Side-chain replacements in a minibinder against a nuclear transport factor 2 family protein

The starting design was a 68-residue minibinder that laid its second and third helices across the strands of its target, a bacterial nuclear transport factor 2 family protein. All structures and binding outcomes were computed, and none was checked by experiment.

Target sequence: MDIEAFMKGYQAAWQERDDQRFCALFAADGAYHNTPFAVQKGHEQLAQYWQRVKLQEDVKVTYEILARAPRSGIAHWHTTYQVASEELFKIWAASTGTHLLQRQPGDPLPRLVLDGALRAEFDDAGLCRECWIWWHSQVASA

Starting design: SVDVEKDTEEEVRKEIRYLAKGDEHIVEIFMDNYRKPKEVHKKDKEAGRKHAAFLFGFLELVKEIKSQ

Backbone model:
């Protein structure tokens, strides 16, 4: 698997909210660095992390390959999704450090736009050994 | 290194261009990702610094890949 095939699988796993498809991209001990300060390592932690994705609705992912090497690559990705619960809003706010975003309970839940980059490295079997993402998010324009 | 409180946008763009090995498409993507967190967190300087540090740490990895 190269970066193009990885990004196609990553897009599908996110849009379908399918944690097993996400895990299948990775080696058994593969690592996903979802922030500078956290890593999900191994299929159990990867599946657990992807449970937040199952709270998202109307997920749309696009991507573009920025750089590729024989066993690595970098992509730009862009995701939108509908926040469908107060639980998901709190998870997003905590993950991004956007606790200063003004919203009160009962207000309409936002659609979010995430814009980021991704680096992936692949092992000899063509599975992702390590993936790093970096991104920011904002509330989508109406 | 970049100082989100002191450096001008031109100084930041120059550093991003260096790390991107002159790839202007990457420069524009990362400049956008530099500006937006800075605006979102303008009243929380610690959050702004953390996001900028993560961005530039990632750009060092971009440089490594483009040098292979």
């Amino acid at each position: 698997m190269d970066i193009e095939a990885f990004m196609k699988g990553y897009q599908a796993a996110w849009q379908e909210r399918d944690d097993q498809r996400f895990c299948a991209l990775f080696a058994a001990d593969g690592a996903y660095h979802n922030t500078p300060f956290a890593v999900q390592k191994g299929h159990e932690q990867l599946a657990q992390y992807w449970q937040r994705v199952k709270l998202q609705e109307d997920v749309k992912v696009t991507y573009e390959i920025l750089a590729r090497a024989p066993r690595s690559g970098i992509a730009h990705w862009h995701t939108t999704y509908q926040v469908a619960s107060e639980e998901l809003f709190k998870i997003w706010a905590a993950s991004t450090g956007t606790h200063l975003l003004q919203r009160q309970p009962g207000d309409p839940l936002p659609r979010l736009v995430l814009d980021g980059a991704l680096r992936a490295e692949f092992d000899d079997a063509g599975l992702c050994r390590e993936c790093w993402i970096w991104w920011h998010s904002q509330v989508a324009s109406a | 290194s970049v100082d989100v409180e002191k450096d001008t946008e031109e100084e930041v763009r120059k550093e991003i261009r260096y790390l991107a090995k002159g790839d202007e498409h990457i420069v524009e993507i990362f400049m956008d990702n530099y500006r937006k967190p800075k605006e979102v967190h303008k009243k929380d300087k610690e959050a702004g610094r953390k996001h900028a540090a993560f961005l530039f740490g990632f750009l060092e990895l971009v440089k490594e890949i483009k040098s292979q």

From helix 2, His25 and Asn33 made hydrogen bonds to the target, while Ile26, Ile29 and Phe30 packed against it. Helix 3 touched it through Lys50, Phe54, Leu55, Phe58, Leu61, Val62 and Ile65. Each replacement was made in the best binder so far, termed the template.

1. The p.Leu55Asp design was predicted to bind far more weakly than the starting template. Leu55, in helix 3, had rested against target Trp134, and with aspartate no reliable binding arrangement emerged. Burying a carboxylate beside the indole ring was probably too costly.

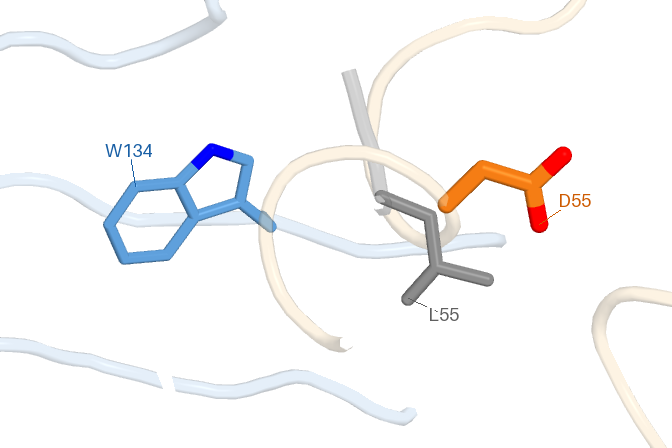
The p.Leu55Asp replacement beside Trp134, with the old side chain in gray, the new one in orange and the target in blue. These views use one predicted model apiece and draw its polar contacts as dashes; a bond that most other predictions lack is treated as absent in the text.

2. With p.Phe54Ile, predicted binding was about unchanged, and the template was kept. Phe54 had touched target Thr35, Pro36, Ile133 and Trp134, whereas isoleucine reached only Pro36 and Trp134. That smaller hydrophobic contact apparently sufficed.

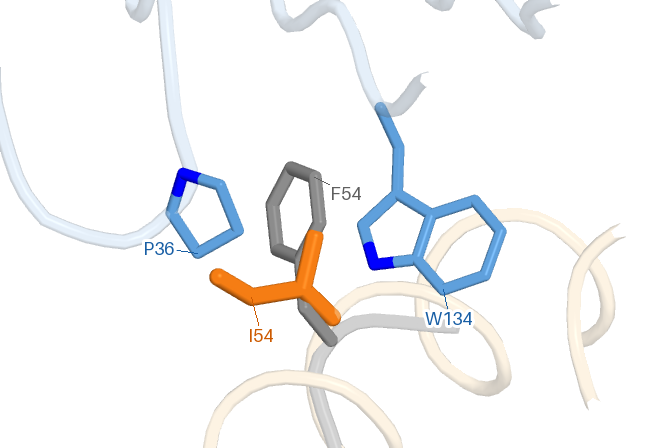
The p.Phe54Ile replacement near target Pro36 and Trp134, with the old binder superimposed on the new pose.

3. Replacement p.Asn33Met, in helix 2, gave a design predicted to bind far more tightly, which became the template. Asparagine had hydrogen-bonded to target Asp115 and His136; methionine gave up those bonds, stayed against Trp134 and reached Gly116. A longer, flexible side chain may fit this stretch of strand better. Elsewhere, binder Lys50 gained contact with target Pro36, and binder Leu61 with target Ser72.

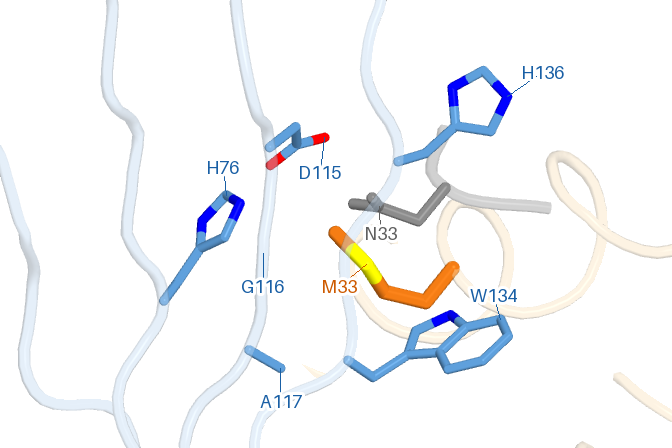
The p.Asn33Met replacement among target His76, Asp115, Gly116, Ala117, Trp134 and His136.

4. Much weaker binding was predicted for p.Phe58Asp. The ring of Phe58 had occupied the middle of the site, against target Ile74, Ala117 to Arg119 and Trp132 to Trp134, and the aspartate design could not be placed with confidence. A short, charged group presumably could not cover this broad, largely nonpolar surface.

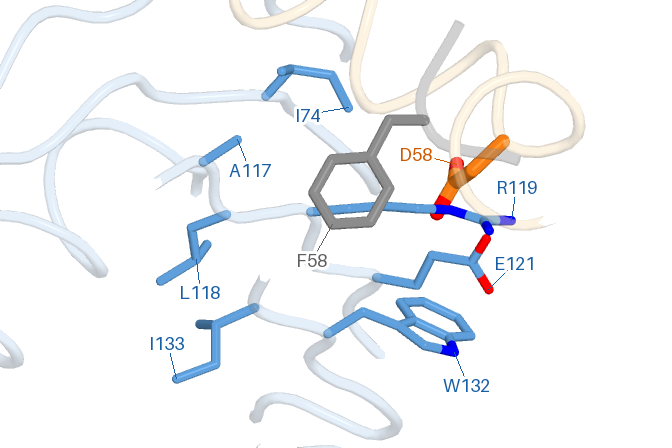
The p.Phe58Asp design overlaid on the earlier pose, with target residues including Ile74, Ala117, Arg119 and Trp132.

5. The p.Met33Thr design was expected to bind far more weakly. Threonine still touched target Trp134 but lost Gly116, suggesting that its short, branched side chain lacked the necessary reach.

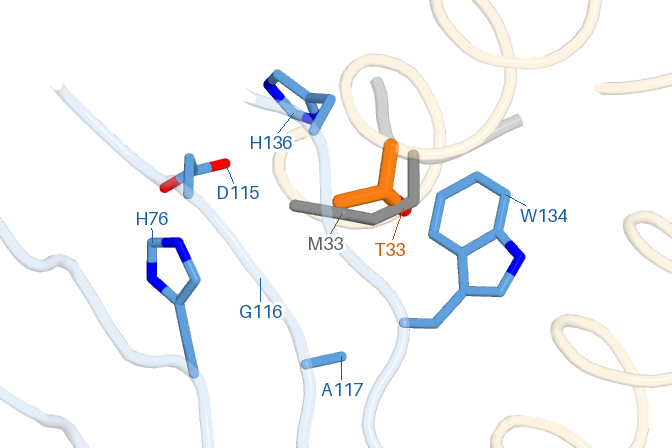
The p.Met33Thr replacement with target His76, Asp115, Gly116, Ala117, Trp134 and His136.

6. Introducing p.Leu55Phe weakened predicted binding greatly. Phenylalanine met target Trp134 as leucine had, but the binder shifted, making new contacts with target His136 and Ile74 while losing others with Leu66, Pro36 and Trp132. The ring was probably too bulky for the space that leucine filled.

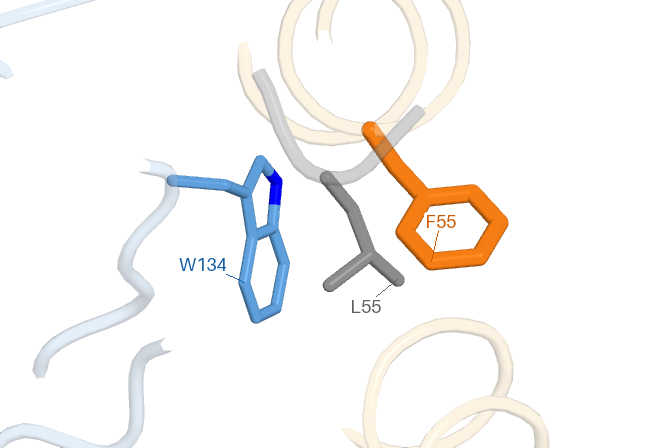
The p.Leu55Phe replacement at target Trp134, with the old binder superimposed on the new pose.

7. With p.Leu61Arg, the binder was predicted to bind more tightly, and the replacement was carried forward. Leu61, in helix 3, had lain against target Ser72, Ile74 and Arg119. Arginine preserved the packing with Ile74 and Arg119, hydrogen-bonded to Ser72 and formed a salt bridge with target Glu121. These polar interactions appeared to outweigh the nearby positive charge of Arg119.

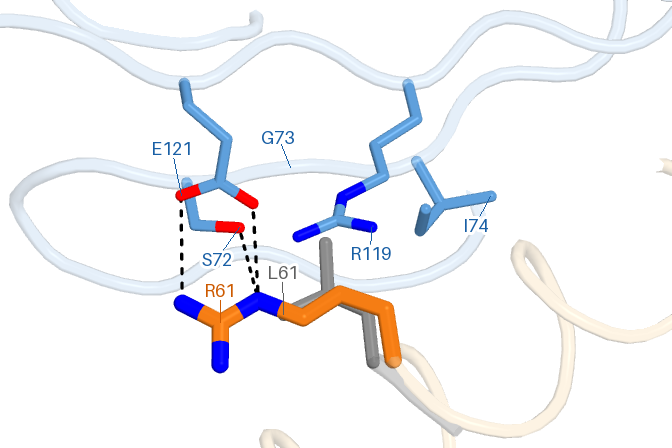
The p.Leu61Arg replacement facing target Ser72, Gly73, Ile74, Arg119 and Glu121.

8. The p.Phe58Pro design was computed to bind far more weakly. Phe58 had spanned target Ala117 to Arg119 and Trp132 to Trp134, and proline yielded no dependable model of the complex. Besides removing the aromatic surface, proline may have distorted helix 3, since it cannot donate a backbone hydrogen bond.

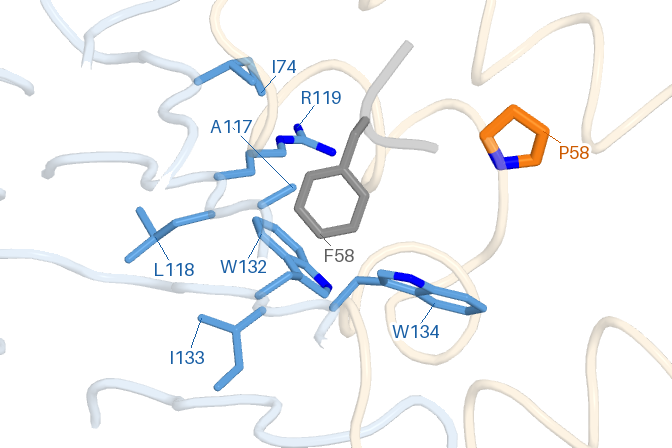
The p.Phe58Pro design overlaid on the earlier pose, with target residues including Ala117, Arg119, Trp132 and Trp134.

9. For p.Val62Trp, modelled binding was much weaker. Valine, late in helix 3, had touched only target Ile74; tryptophan also reached Leu66 and Ala67 and hydrogen-bonded to the Leu66 backbone. The added contacts did not explain the loss, although so large a ring may have been hard to accommodate.

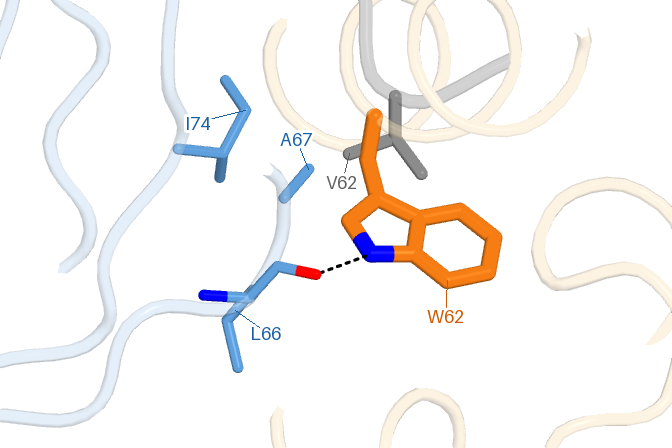
The p.Val62Trp replacement beside target Leu66, Ala67 and Ile74.

10. Replacement p.Ala47Val made little difference to predicted binding and was not retained. Ala47, in helix 3, had only grazed target Phe37. Valine made fuller contact with this loop residue, which seemed to add little at the edge of the site.

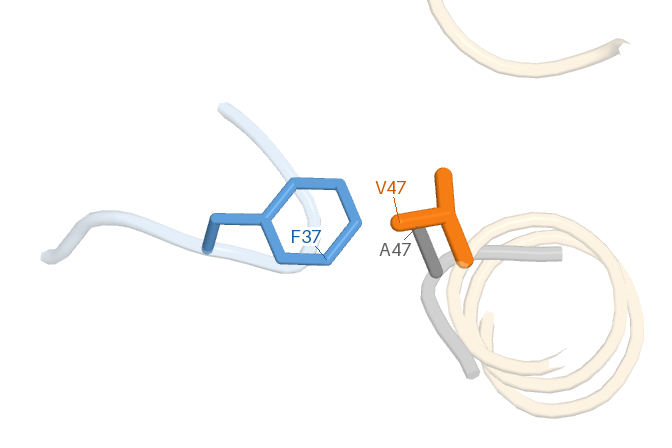
The p.Ala47Val replacement next to target Phe37.

11. The p.Arg61Asn design was predicted to bind far more weakly. Asparagine remained against target Arg119 but lost the Ser72 hydrogen bond, the Glu121 salt bridge and the Ile74 contact. This suggested that arginine's length, its charge or both mattered here.

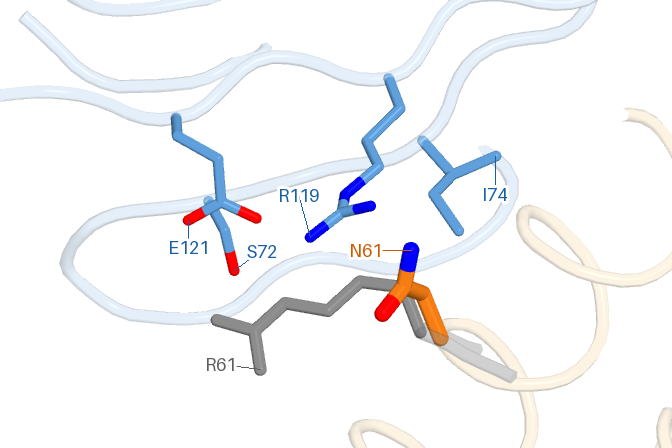
The p.Arg61Asn replacement with target Ser72, Ile74, Arg119 and Glu121.

12. After p.His51Glu, predicted binding stayed much the same, so histidine was kept. Both side chains lay against target Pro36 and Phe37 from helix 3, and glutamate also touched Trp134. The charge may have been tolerated because this position beside the loop could remain partly solvated.

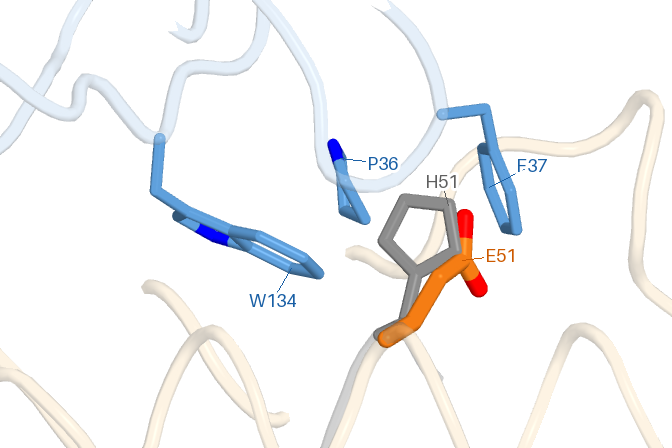
The p.His51Glu replacement near target Pro36, Phe37 and Trp134.

13. The p.Met33Gln design was expected to bind about as tightly as the template, which it did not displace. Methionine had contacted target Gly116, Ala117 and Trp134; glutamine kept Trp134 and hydrogen-bonded to both the side chain and backbone of target Asp115, while several contacts elsewhere rearranged. Because glutamine approaches methionine in length, and asparagine and threonine are shorter, reach seemed more important than polarity.

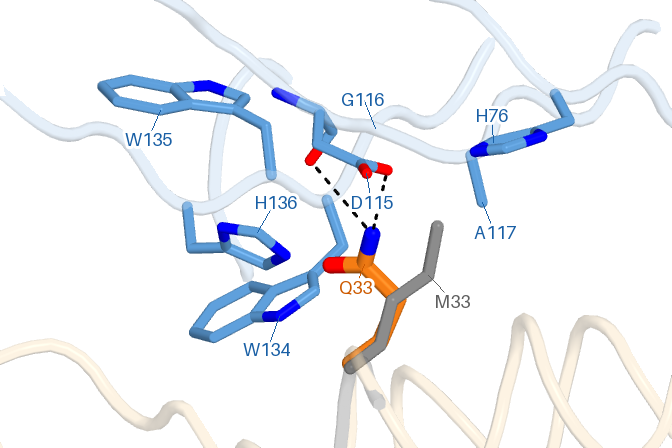
The p.Met33Gln replacement among target residues including Asp115, Gly116, Ala117 and Trp134.

14. No appreciable change in binding was predicted for p.Phe54His, and phenylalanine stayed. Histidine lost target His33 and Thr35, kept Pro36, Trp132 and Trp134, and formed a hydrogen bond to the Ile133 backbone. Phenylalanine, isoleucine and histidine all touched Pro36 and Trp134, which may be what this position chiefly required.

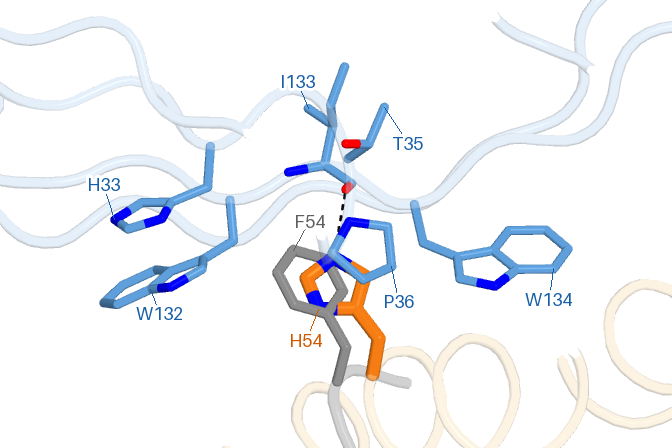
The p.Phe54His replacement with target His33, Thr35, Pro36, Trp132, Ile133 and Trp134.

15. Replacement p.Ile29Val was roughly neutral for computed binding and was not adopted. The shorter side chain, in helix 2, maintained contact with target His76 but no longer reached Leu66, a contact that appeared dispensable.

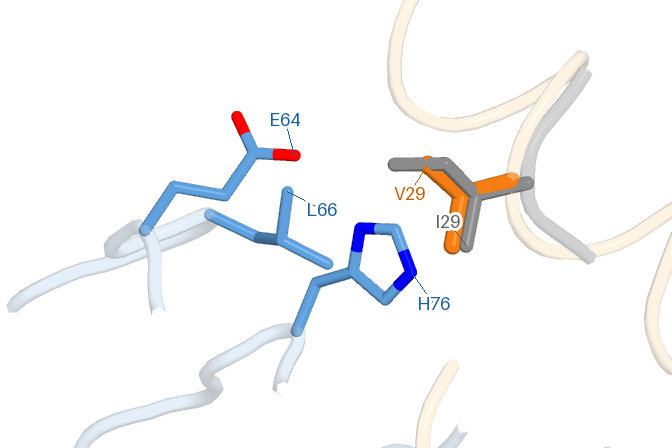
The p.Ile29Val replacement beside target Glu64, Leu66 and His76.

16. With p.Ala47Ile, predicted binding resembled that of the template, which was retained. Isoleucine settled against target Phe37, which alanine had scarcely reached. As with valine, extra hydrophobic contact here brought no evident benefit.

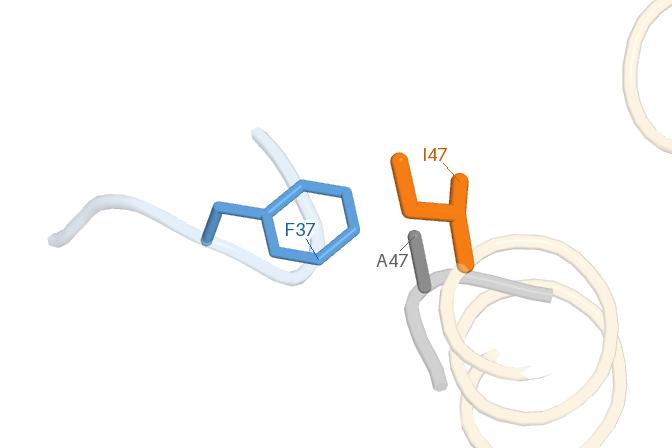
The p.Ala47Ile replacement next to target Phe37.

17. The p.Pro37Val design was predicted to bind more tightly and became the template. Binder Pro37, in helix 2, had made no consistent contact in the preceding template, whereas valine packed against target Trp134. Binder Lys36 also came against Trp134, losing its salt bridge with target Asp115, and binder His51 gained a hydrogen bond to Trp134. Fuller enclosure of the tryptophan, a more regular helix without proline, or both could account for the gain.

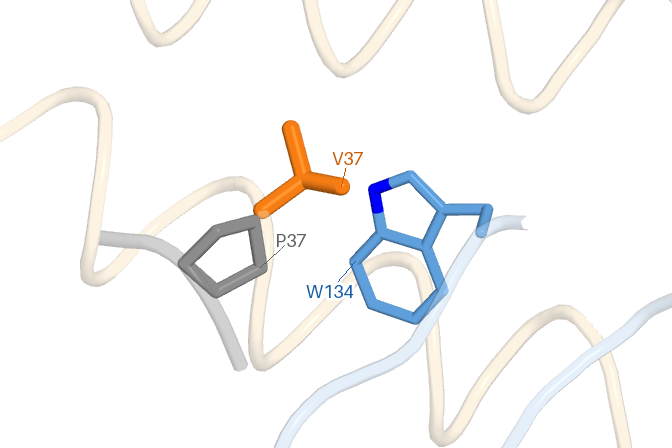
The p.Pro37Val replacement beside target Trp134.

The best design overall carried p.Asn33Met + p.Pro37Val + p.Leu61Arg. Its interface was modelled with confidence, and it was predicted to bind far more tightly than the starting design.

Final design: SVDVEKDTEEEVRKEIRYLAKGDEHIVEIFMDMYRKVKEVHKKDKEAGRKHAAFLFGFLERVKEIKSQ

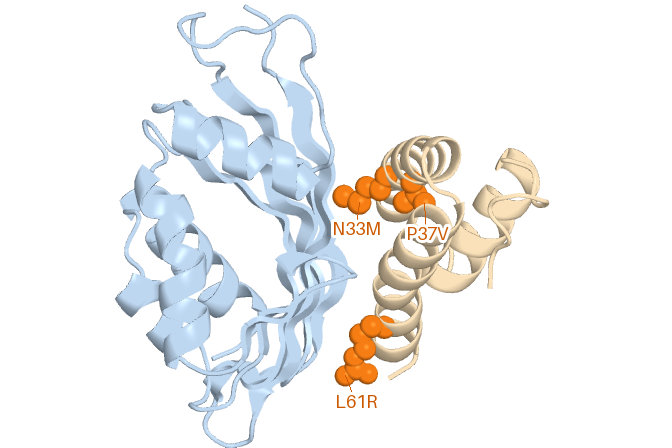
The final complex, with the target in pale blue, the binder in pale orange and the side chains that differ from the start as orange spheres.

The predictions favored a binder that covered the target's central strands with Phe58 and surrounded target Trp134 with well-fitted side chains: leucine at binder position 55, valine rather than proline at 37, and a long, flexible methionine or glutamine at 33. They also favored arginine at 61, within reach of target Ser72 and Glu121, and a compact valine at 62. Binder positions 29, 47, 51 and 54 accepted the alternatives tried without clear gain. The choices to avoid, on these predictions, were aspartate at 55 or 58, proline at 58, short polar side chains at 33 or 61, and large aromatic rings at 55 or 62.